The target is LarE, a bacterial ATP-dependent sacrificial sulfur transferase. Its site combines a surface of prolines, aromatic rings and charged side chains with a neighbouring region that holds several arginines and a hydrophobic pocket.

Target sequence: MTLPEKYTHLQEILRDMGSVLVAFSGGVDSTFVTKVARDVLRDAAQAATAWSENYPEISRAELTQLAEHLGIRHHLLTYNELTIPHFEENPPDRCYFCKHYLFNQFLRIAKEQGLRYVVDGSNADDVNDFRPGMRALQELGIRSPLREASLAKQDIRTLSQQLELPTWDKPSMPCLATRVPYGTPISPEVLHMIGEAEAFLRSLHFTHLRVRHHDHIARIEVTREEMLRILTEQLDAQIVARFKEIGYTYVTLDLQGFRSGSMNEVLAT

Starting minibinder, 74 residues: MKAKRLAVNILVNKETGEYRAFAILHYDDGSYESYEIPVDAVEEVVEDAIKDGFKIEGVDVYYYDDDDDDEDPY

A model of the two together, with the target as the first chain:
């Protein structure tokens, strides 16, 4: 199918749903779904965000401004992921429990508002990387219109750019729990340490970064160019000093570099 | 409350090949519990649940590593 055919198909899918609540994270995919749902369904499309109390990547102001830009009625609720059953144990199927909890909240809002479906931003590339969270969505009857229309990540970015959405080139915003090895308990202290470490690196103008948490060891992932920058600009001592203040004993650089699930997005910019 | 639905998540570490299996029991009040089971017990657990009248939501295999990032959370 061509890109215009996929876009028309997405519009038909949303129209046939009749009314929707979009799980709106402020990322590329969910913003695009929200925009198209608003265009097709008008007041029969609403959006909801579950705002994490623990180190969210996007500010509340940015999220509110984005919803205002889209012209959609927006529900904001707060949550603490540490209250989600089994989350703090950090099992390898953690995403199942997160999605199950969050989308139950969205289903309650949709019921209160008389909306027929809750939809998410899952895309066609997610089918090739099947995850426990998709099982939770299936169990709850959540629809995934981008995936149903066979829209891949690059398709969504291209259409988002054509629609002049400010999110079209935005990198993914995975939660901080992804920095903790599965099986290692997640605590407020651990999330705070990771958040402080990543914030410090951002203050030094690193843009594609992760701080992987291994108890007393911090494993920094940055691009290869940024690895060279650390040494050539002599930032290493500052980084070590700050990370030791945060609570890490050893500060390390991952020689494989930044290689998260957002690597294709990095390469495309 | 009584458990009426069972899901099984089988997780395979991409780096080590280690298998882990988790049984998720869903109760009538919308609550759930998860516990790890031996991978070689999965078939027996599912068979017993069917005999006890459970709905089987699914038995699925997922691949992961410790450095995987989700895309956006939703």
């Amino acid at each position: 199918m061509t890109l215009p055919e996929k876009y028309t198909h997405l519009q038909e899918i949303l129209r046939d749903m009749g009314s929707v609540l979009v799980a709106f994270s402020g990322g590329v995919d969910s913003t695009f779904v929200t925009k198209v749902a608003r265009d097709v369904l008008r007041d029969a499309a609403q959006a909801a965000t579950a705002w994490s109390e623990n180190y969210p990547e996007i500010s509340r102001a940015e999220l509110t401004q984005l919803a205002e830009h889209l012209g959609i009625r927006h529900h904001l609720l707060t949550y603490n992921e540490l209250t989600i059953p089994h989350f703090e144990e950090n099992p390898p199927d953690r995403c199942y429990f997160c999605k199950h909890y969050l989308f139950n909240q969205f289903l309650r809002i949709a019921k209160e508002q008389g909306l027929r479906y809750v939809v998410d931003g899952s895309n066609a590339d997610d089918v090739n990387d099947f995850r426990p969270g998709m099982r939770a969505l299936q169990e709850l009857g959540i629809r995934s219109p981008l995936r149903e229309a066979s829209l891949a990540k690059q398709d969504i970015r291209t259409l988002s750019q054509q629609l002049e959405l400010p999110t079209w080139d935005k990198p993914s915003m995975p939660c901080l729990a992804t920095r903790v090895p599965y099986g290692t308990p997640i605590s407020p202290e651990v999330l705070h340490m990771i958040g402080e470490a990543e914030a410090f690196l951002r203050s030094l103008h690193f843009t594609h970064l992760r701080v992987r948490h291994h108890d007393h060891i911090a494993r920094i992932e940055v691009t290869r160019e940024e690895m060279l920058r650390i040494l050539t600009e002599q930032l290493d001592a500052q980084i070590v000093a700050r990370f030791k203040e945060i609570g890490y004993t050893y500060v390390t650089l991952d020689l494989q570099g930044f290689r998260s699930g957002s690597m294709n997005e990095v390469l495309a910019t | 409350m009584k458990a009426k639905r069972l899901a099984v998540n089988i997780l395979v570490n991409k780096e080590t090949g280690e298998y882990r299996a988790f049984a998720i029991l869903h109760y009538d009040d919308g609550s759930y519990e998860s516990y790890e089971i031996p991978v070689d017990a999965v078939e027996e657990v599912v068979e017993d649940a069917i005999k006890d009248g459970f709905k089987i939501e699914g038995v699925d295999v997922y691949y992961y590593d410790d450095d995987d990032d989700d895309e956006d959370p939703y």

Nothing here rests on a binding measurement, since every structure and every effect is predicted.

In the starting model, the binder's four strands lie against a target surface that includes Pro92, Asp93, Phe97 and Arg135. Its acidic tail runs past target Arg210 and Arg212 and ends with binder Tyr74 among target Phe24, Leu102, Phe103 and Phe106. Each design is built on the current lead and compared with it, beginning with this starting sequence.

Design 1 carries Val8Ala and is classed as strongly affinity-reducing in the prediction. Binder Val8, in the first strand, hydrogen-bonds to target Arg135 through its backbone. The variant has no reliable bound model. Alanine can make the same backbone bond, so that contact does not explain the loss. Valine favors strand geometry more than alanine does, and it may be supporting the binder's own fold.

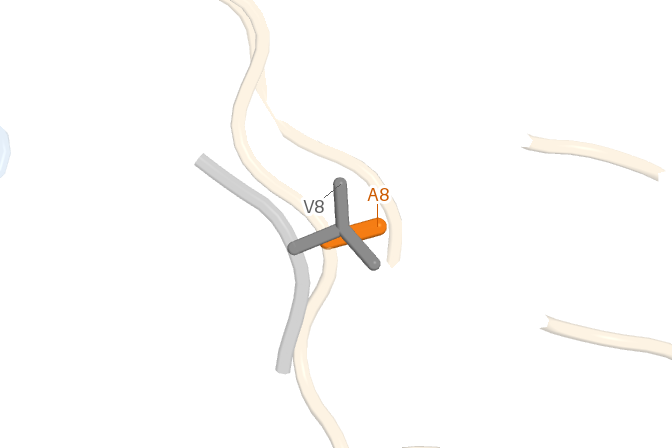
Val8Ala laid onto the earlier design's pose, with the old side chain gray and the new one orange; target residues, blue in these close-ups, are too distant to appear here. Dashes in these pictures mark polar contacts in a single prediction; the discussion ignores those that don't recur across predictions.

In design 2, Asp65Pro is predicted to be very harmful to binding. Binder Asp65 sits where the fourth strand gives way to the tail and only grazes target Tyr182, yet the variant cannot be placed on the target with confidence. Proline restricts the backbone and removes its amide hydrogen, which could misdirect the tail as it leaves the sheet.

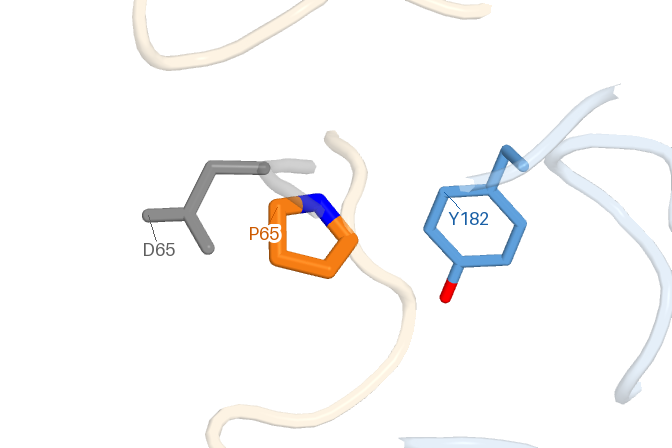
Asp65Pro laid onto the earlier design's pose, beside target Tyr182.

Design 3 puts Asp72Leu on the binder, and predicted binding is far down against the current lead. Binder Asp72, near the end of the tail, hydrogen-bonds to the backbone of target Met173. With leucine, the binding mode becomes uncertain. A hydrocarbon side chain cannot accept a hydrogen bond, so this spot probably needs a polar group to satisfy the target's backbone.

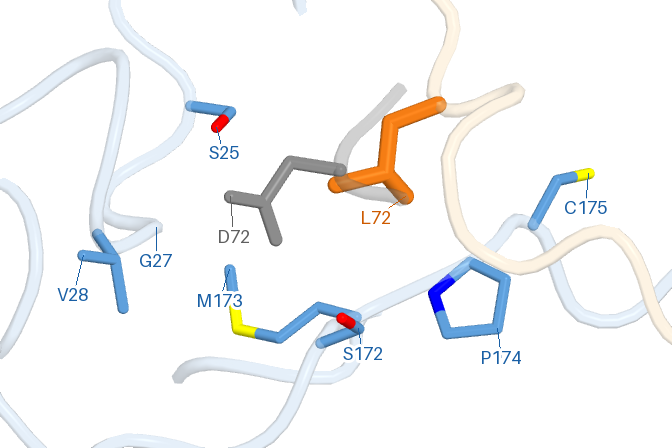
Asp72Leu with target Ser25, Gly27, Val28 and the stretch from Ser172 to Cys175.

Design 4, the Tyr32Phe variant, is predicted to bind much worse than the current lead. Binder Tyr32, in the third strand, rests against target Pro85, His86, Phe97 and His100. Phenylalanine keeps the ring and drops only the hydroxyl, but no dependable pose results. The hydroxyl therefore seems to matter, although the starting contacts do not show why.

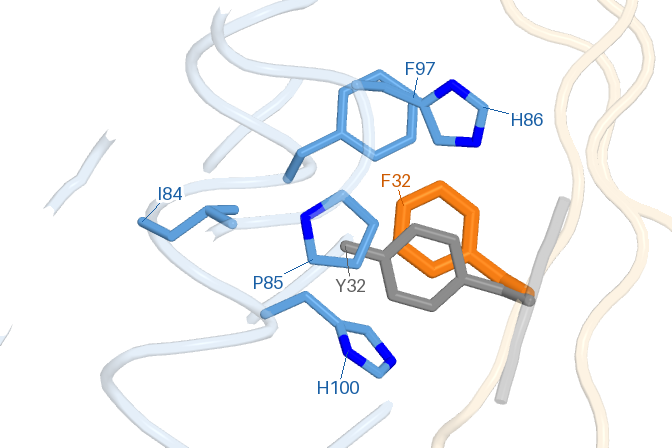
Tyr32Phe laid onto the earlier design's pose, among target Ile84, Pro85, His86, Phe97 and His100.

Design 5 combines Ala7Gly with Asp60Glu, and its predicted class is strongly affinity-reducing. Binder Ala7, in the first strand, has only marginal contact with target Arg135 and Glu139. Binder Asp60, in the fourth, lies against target Phe130 and forms a salt bridge with Arg135. The variant's placement is unresolved. Glycine may loosen the strand, or the longer glutamate may misalign the salt bridge, and the pair does not distinguish these possibilities.

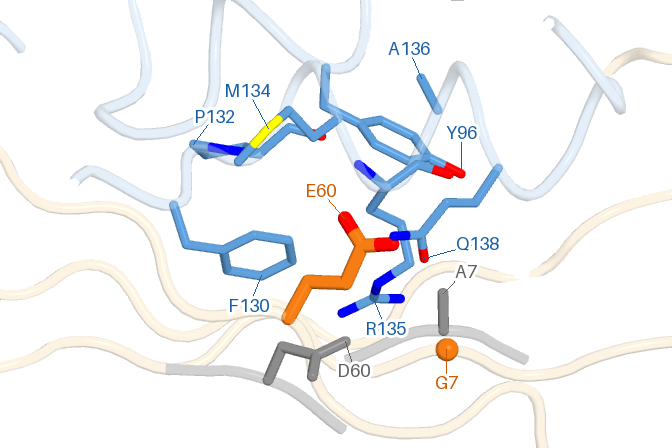
Ala7Gly and Asp60Glu laid onto the earlier design's pose, near target Tyr96, Phe130, Pro132 and Arg135.

In design 6, Phe22Tyr is predicted to be harmful to binding. Binder Phe22, in the second strand, covers target Pro92 and Asp93. Tyrosine keeps Pro92 and reaches Pro91 but leaves Asp93. Packing is also lost between binder Asn9 and target Asp93, binder His26 and target His100, and binder Asp66 and target Pro181. Making room for the hydroxyl may shift the sheet away from a closer fit.

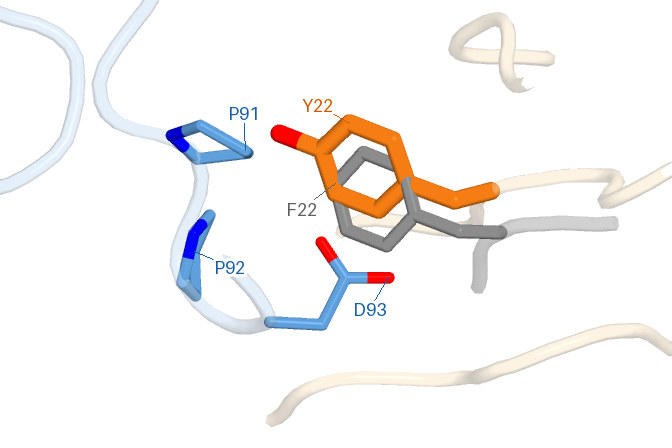
Phe22Tyr beside target Pro91, Pro92 and Asp93.

Design 7 puts Leu11Phe and Tyr64Trp on the binder, and computed binding falls far below that of the current lead. Binder Leu11, in the first strand, contacts target Pro92 and Asp93, while binder Tyr64, in the fourth, contacts target Pro92 and Tyr182. The variant yields no trustworthy complex. Both substitutions add bulk around the same proline, so crowding is plausible, but neither can be blamed individually.

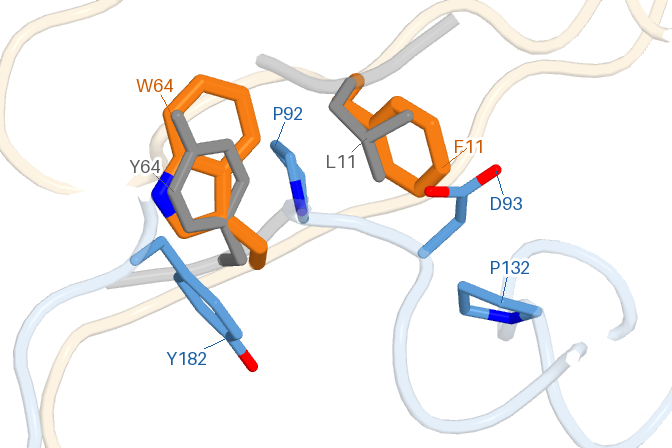
Leu11Phe and Tyr64Trp with target Pro92, Asp93, Pro132 and Tyr182.

Design 8, the Leu11Met variant, is predicted to bind better than the current lead. Methionine retains leucine's contacts with target Pro92 and Asp93 and extends to Pro132. In the tail, binder Asp69 gains packing against target Thr178, and binder Asp70 meets target Ser260 and hydrogen-bonds to the backbone of Gly261. A slender, flexible side chain seems able to span the space between the prolines without crowding them. Met11 is carried forward.

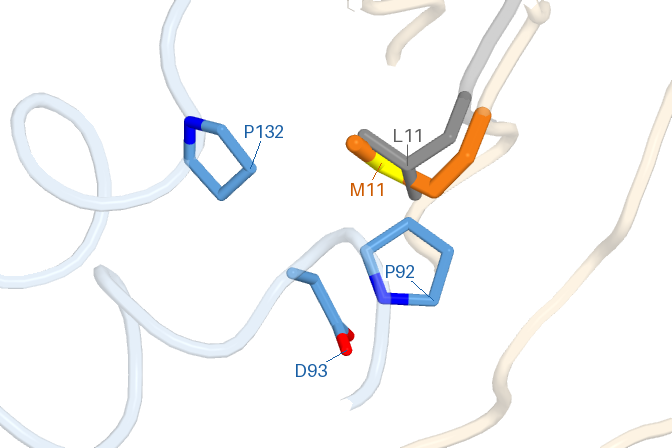
Leu11Met with target Pro92, Asp93 and Pro132.

Design 9 carries Tyr62Phe and is classed as affinity-enhancing in the prediction. In the current lead, binder Tyr62 lies in the fourth strand against target Phe130, Arg131 and Pro132. Phenylalanine keeps these partners and adds Arg135. Binder Asp60 regains its starting contact with target Phe130, while binder Asp70 loses its bond to target Gly261. The hydroxyl bonded to Arg135 in the starting model but no longer does so in the lead, so removing it may spare the cost of burying an unpaired polar group. Phe62 joins Met11 in the current lead.

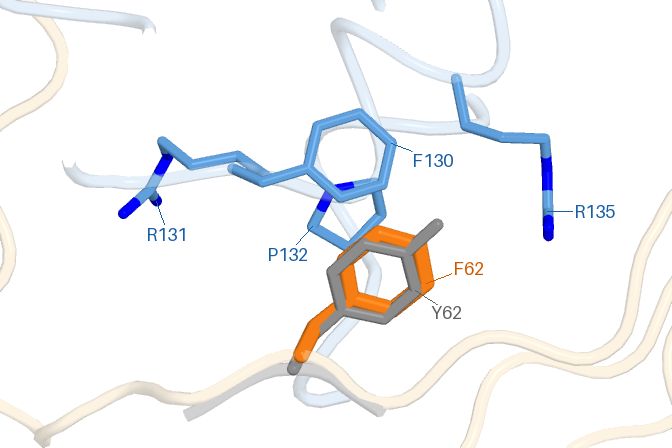
Tyr62Phe against target Phe130, Arg131, Pro132 and Arg135.

In design 10, Tyr32Gly is predicted to be very harmful to binding. In the current lead, binder Tyr32 hydrogen-bonds to the backbone of target Pro85 and packs against Pro85, His86 and Phe97. Glycine leaves only a faint contact with His86, and binder Pro73 loses its backbone bond to target Lys99. Read alongside Tyr32Phe, this suggests that the position needs the whole tyrosine, with the ring filling the surface and the hydroxyl available for hydrogen bonding.

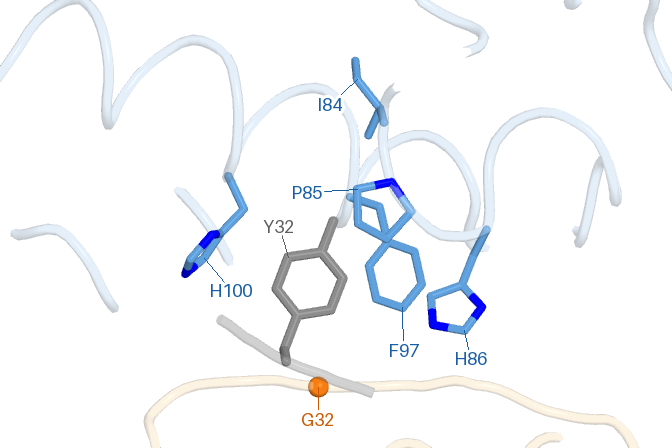
Tyr32Gly with target Ile84, Pro85, His86, Phe97 and His100.

Design 11 puts Val59Ile on the binder, and predicted binding is about flat against the current lead. This fourth-strand residue only brushes target Arg135, before and after. Both side chains are branched and suit a strand, and the extra carbon finds no new partner on the target. Val59 stays.

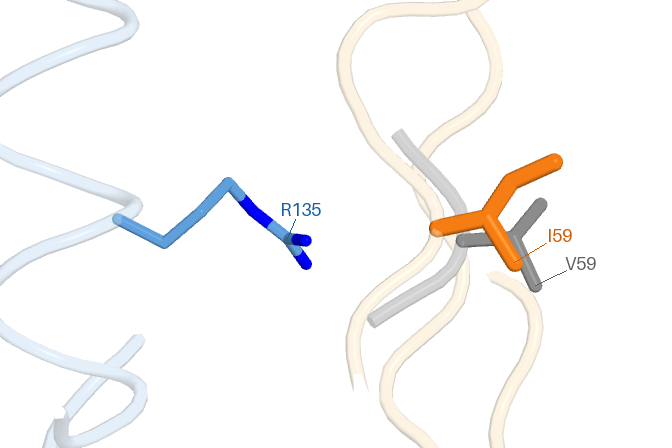
Val59Ile near target Arg135.

Design 12, the Tyr64Leu variant, is predicted to bind much worse than the current lead. Leucine still contacts target Pro92 and Tyr182, and binder Asp60 gains packing against target Arg135. Further along the chain, however, binder Asp67 loses its backbone bond to target Arg212 and its salt bridge with Arg219. The tyrosine may position the start of the tail in a way that a smaller aliphatic side chain cannot, even with the same immediate neighbours.

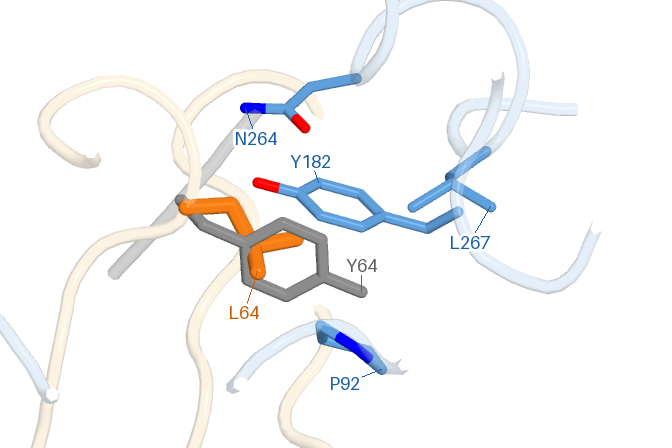
Tyr64Leu with target Pro92, Tyr182, Asn264 and Leu267.

Design 13 combines Ala7Val with Asn9His, and its predicted class is affinity-enhancing. Both positions are in the binder's first strand. Valine, like alanine, skims target Tyr96 and Glu139, and it no longer touches Arg135. Histidine keeps asparagine's hydrogen bond and packing with target Asp93, gives up the bond to Arg135, and adds packing against Tyr96. Elsewhere, binder Asp70 settles against target Arg131 and binder Glu71 moves away from the like charge of target Asp126, while binder Ile24 and Asp60 lose contact with target Tyr96 and Phe130, respectively. Histidine may help by offering a ring and a polar group together, and valine may steady the strand, but their contributions are not separated. Both enter the current lead.

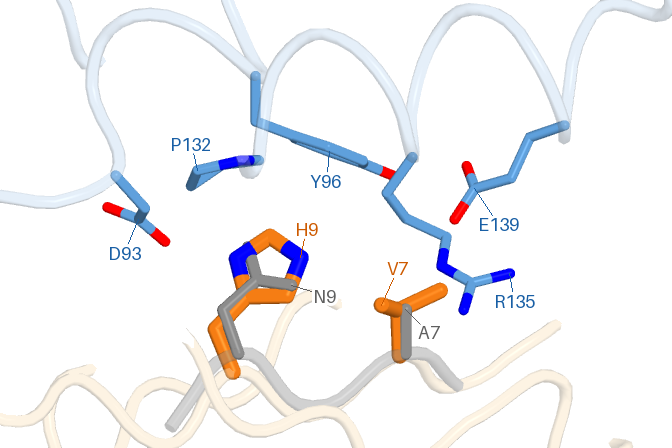
Ala7Val and Asn9His with target Asp93, Tyr96, Pro132, Arg135 and Glu139.

In design 14, Glu71Asp with Asp72Glu is predicted to be of little consequence for binding. Binder Glu71 only grazes target Pro174, whereas Asp71 forms a salt bridge with target Lys153 and hydrogen-bonds to Ser262 and, backbone to backbone, to Met173. Binder Glu72 trades aspartate's bond to Met173 for bonds to target Ser25, Ser30 and the backbone from Val28 to Ser30. Against these gains, both new acids approach target Asp29, and Asp71 also nears Asp126. Binder Asp68 and Asp70 lose interactions with target Arg131, and binder Pro73 loses its bond to target Lys99. The gains and costs appear to cancel, and the pair is not kept.

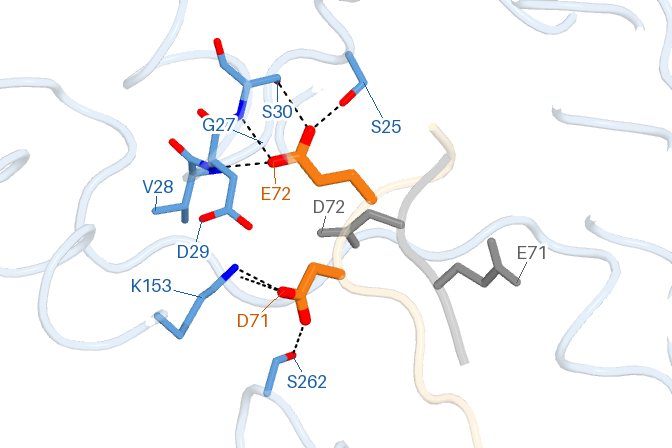
Glu71Asp and Asp72Glu with target Ser25, Asp29, Ser30, Lys153 and Ser262.

Design 15 puts Glu57Leu on the binder, and computed binding is essentially level with the current lead. Binder Glu57, in a loop, lies against the like-charged target Glu139. Leucine keeps the packing, removes the repulsion and bonds to target Arg135 through its backbone. However, binder Arg5 loses its salt bridge with Glu139, and binder Asp70 its packing against target Arg131, which may offset the benefit. Glu57 stays.

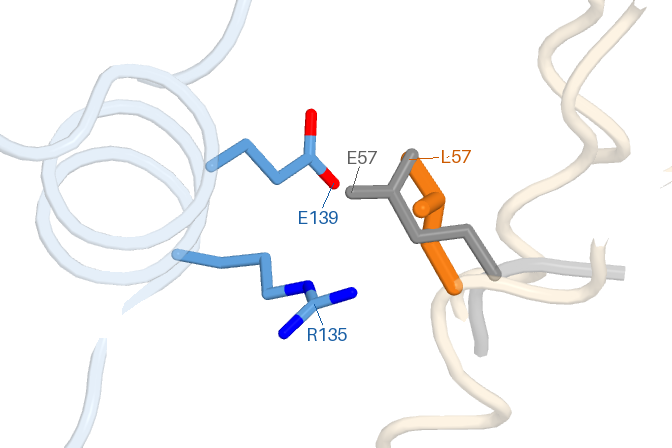
Glu57Leu beside target Arg135 and Glu139.

Design 16, with His26Phe and Glu71Asp, is predicted to bind about as well as the current lead. Binder His26, in the second strand, hydrogen-bonds to target Tyr96 and packs against Tyr96 and His100. Phenylalanine preserves the packing without the bond. Binder Asp71 this time only grazes target Arg131, Ser172 and Pro174, and binder Tyr74 adds contact with target Thr49. A ring may be enough at position 26, though opposing effects of the two substitutions cannot be excluded. Neither is kept.

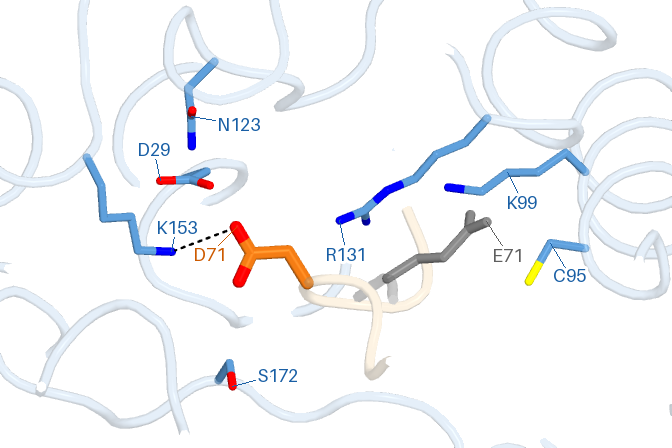
Glu71Asp with nearby target residues including Asp29, Lys99, Arg131, Lys153 and Ser172.

The best design overall is design 13, which carries Ala7Val, Asn9His, Leu11Met and Tyr62Phe. Its interface is modelled with confidence, and it is predicted to bind far better than the starting minibinder.

Final sequence: MKAKRLVVHIMVNKETGEYRAFAILHYDDGSYESYEIPVDAVEEVVEDAIKDGFKIEGVDVFYYDDDDDDEDPY

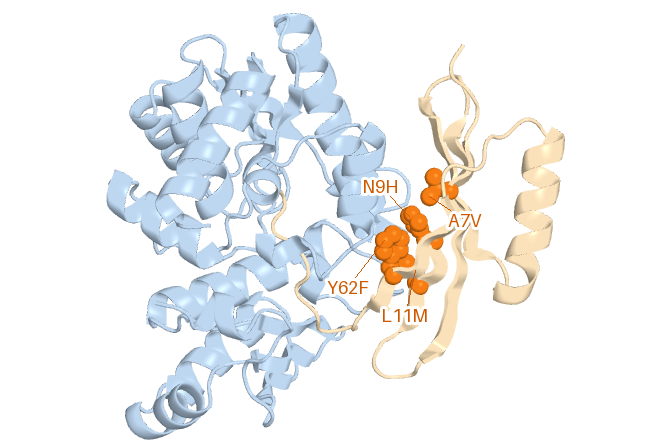
The whole final complex, with the target pale blue, the binder pale orange and the side chains that differ from the start as orange spheres.

For this target, the predictions favor a closely fitted sheet followed by an acidic tail. On the sheet, they favor flexible methionine at binder position 11, between target Pro92 and Pro132, and phenylalanine over tyrosine at 22 and 62. They favor tyrosine at 32, against target Pro85, His86 and Phe97, and at 64, against target Pro92 and Tyr182. Histidine at 9, meeting target Asp93 and Tyr96, is favored together with valine at 7.

In the modelled tail, binder Asp67 to Asp70 pair with target Arg131, Arg210, Arg212, Arg219 and Arg259, and position 72 prefers a polar side chain able to bond to the target's backbone. Binder Tyr74 fills the hydrophobic pocket, although no substitution tests it. Binder positions 26, 57, 59 and 71 appear more forgiving, within the few changes tried.

The predictions argue against alanine at binder position 8, proline at 65, leucine at 64 or 72, and loss of the hydroxyl or the whole side chain at 32. They also disfavor enlarging the residues at 11 and 64 to phenylalanine and tryptophan together, and combining glycine at 7 with glutamate at 60.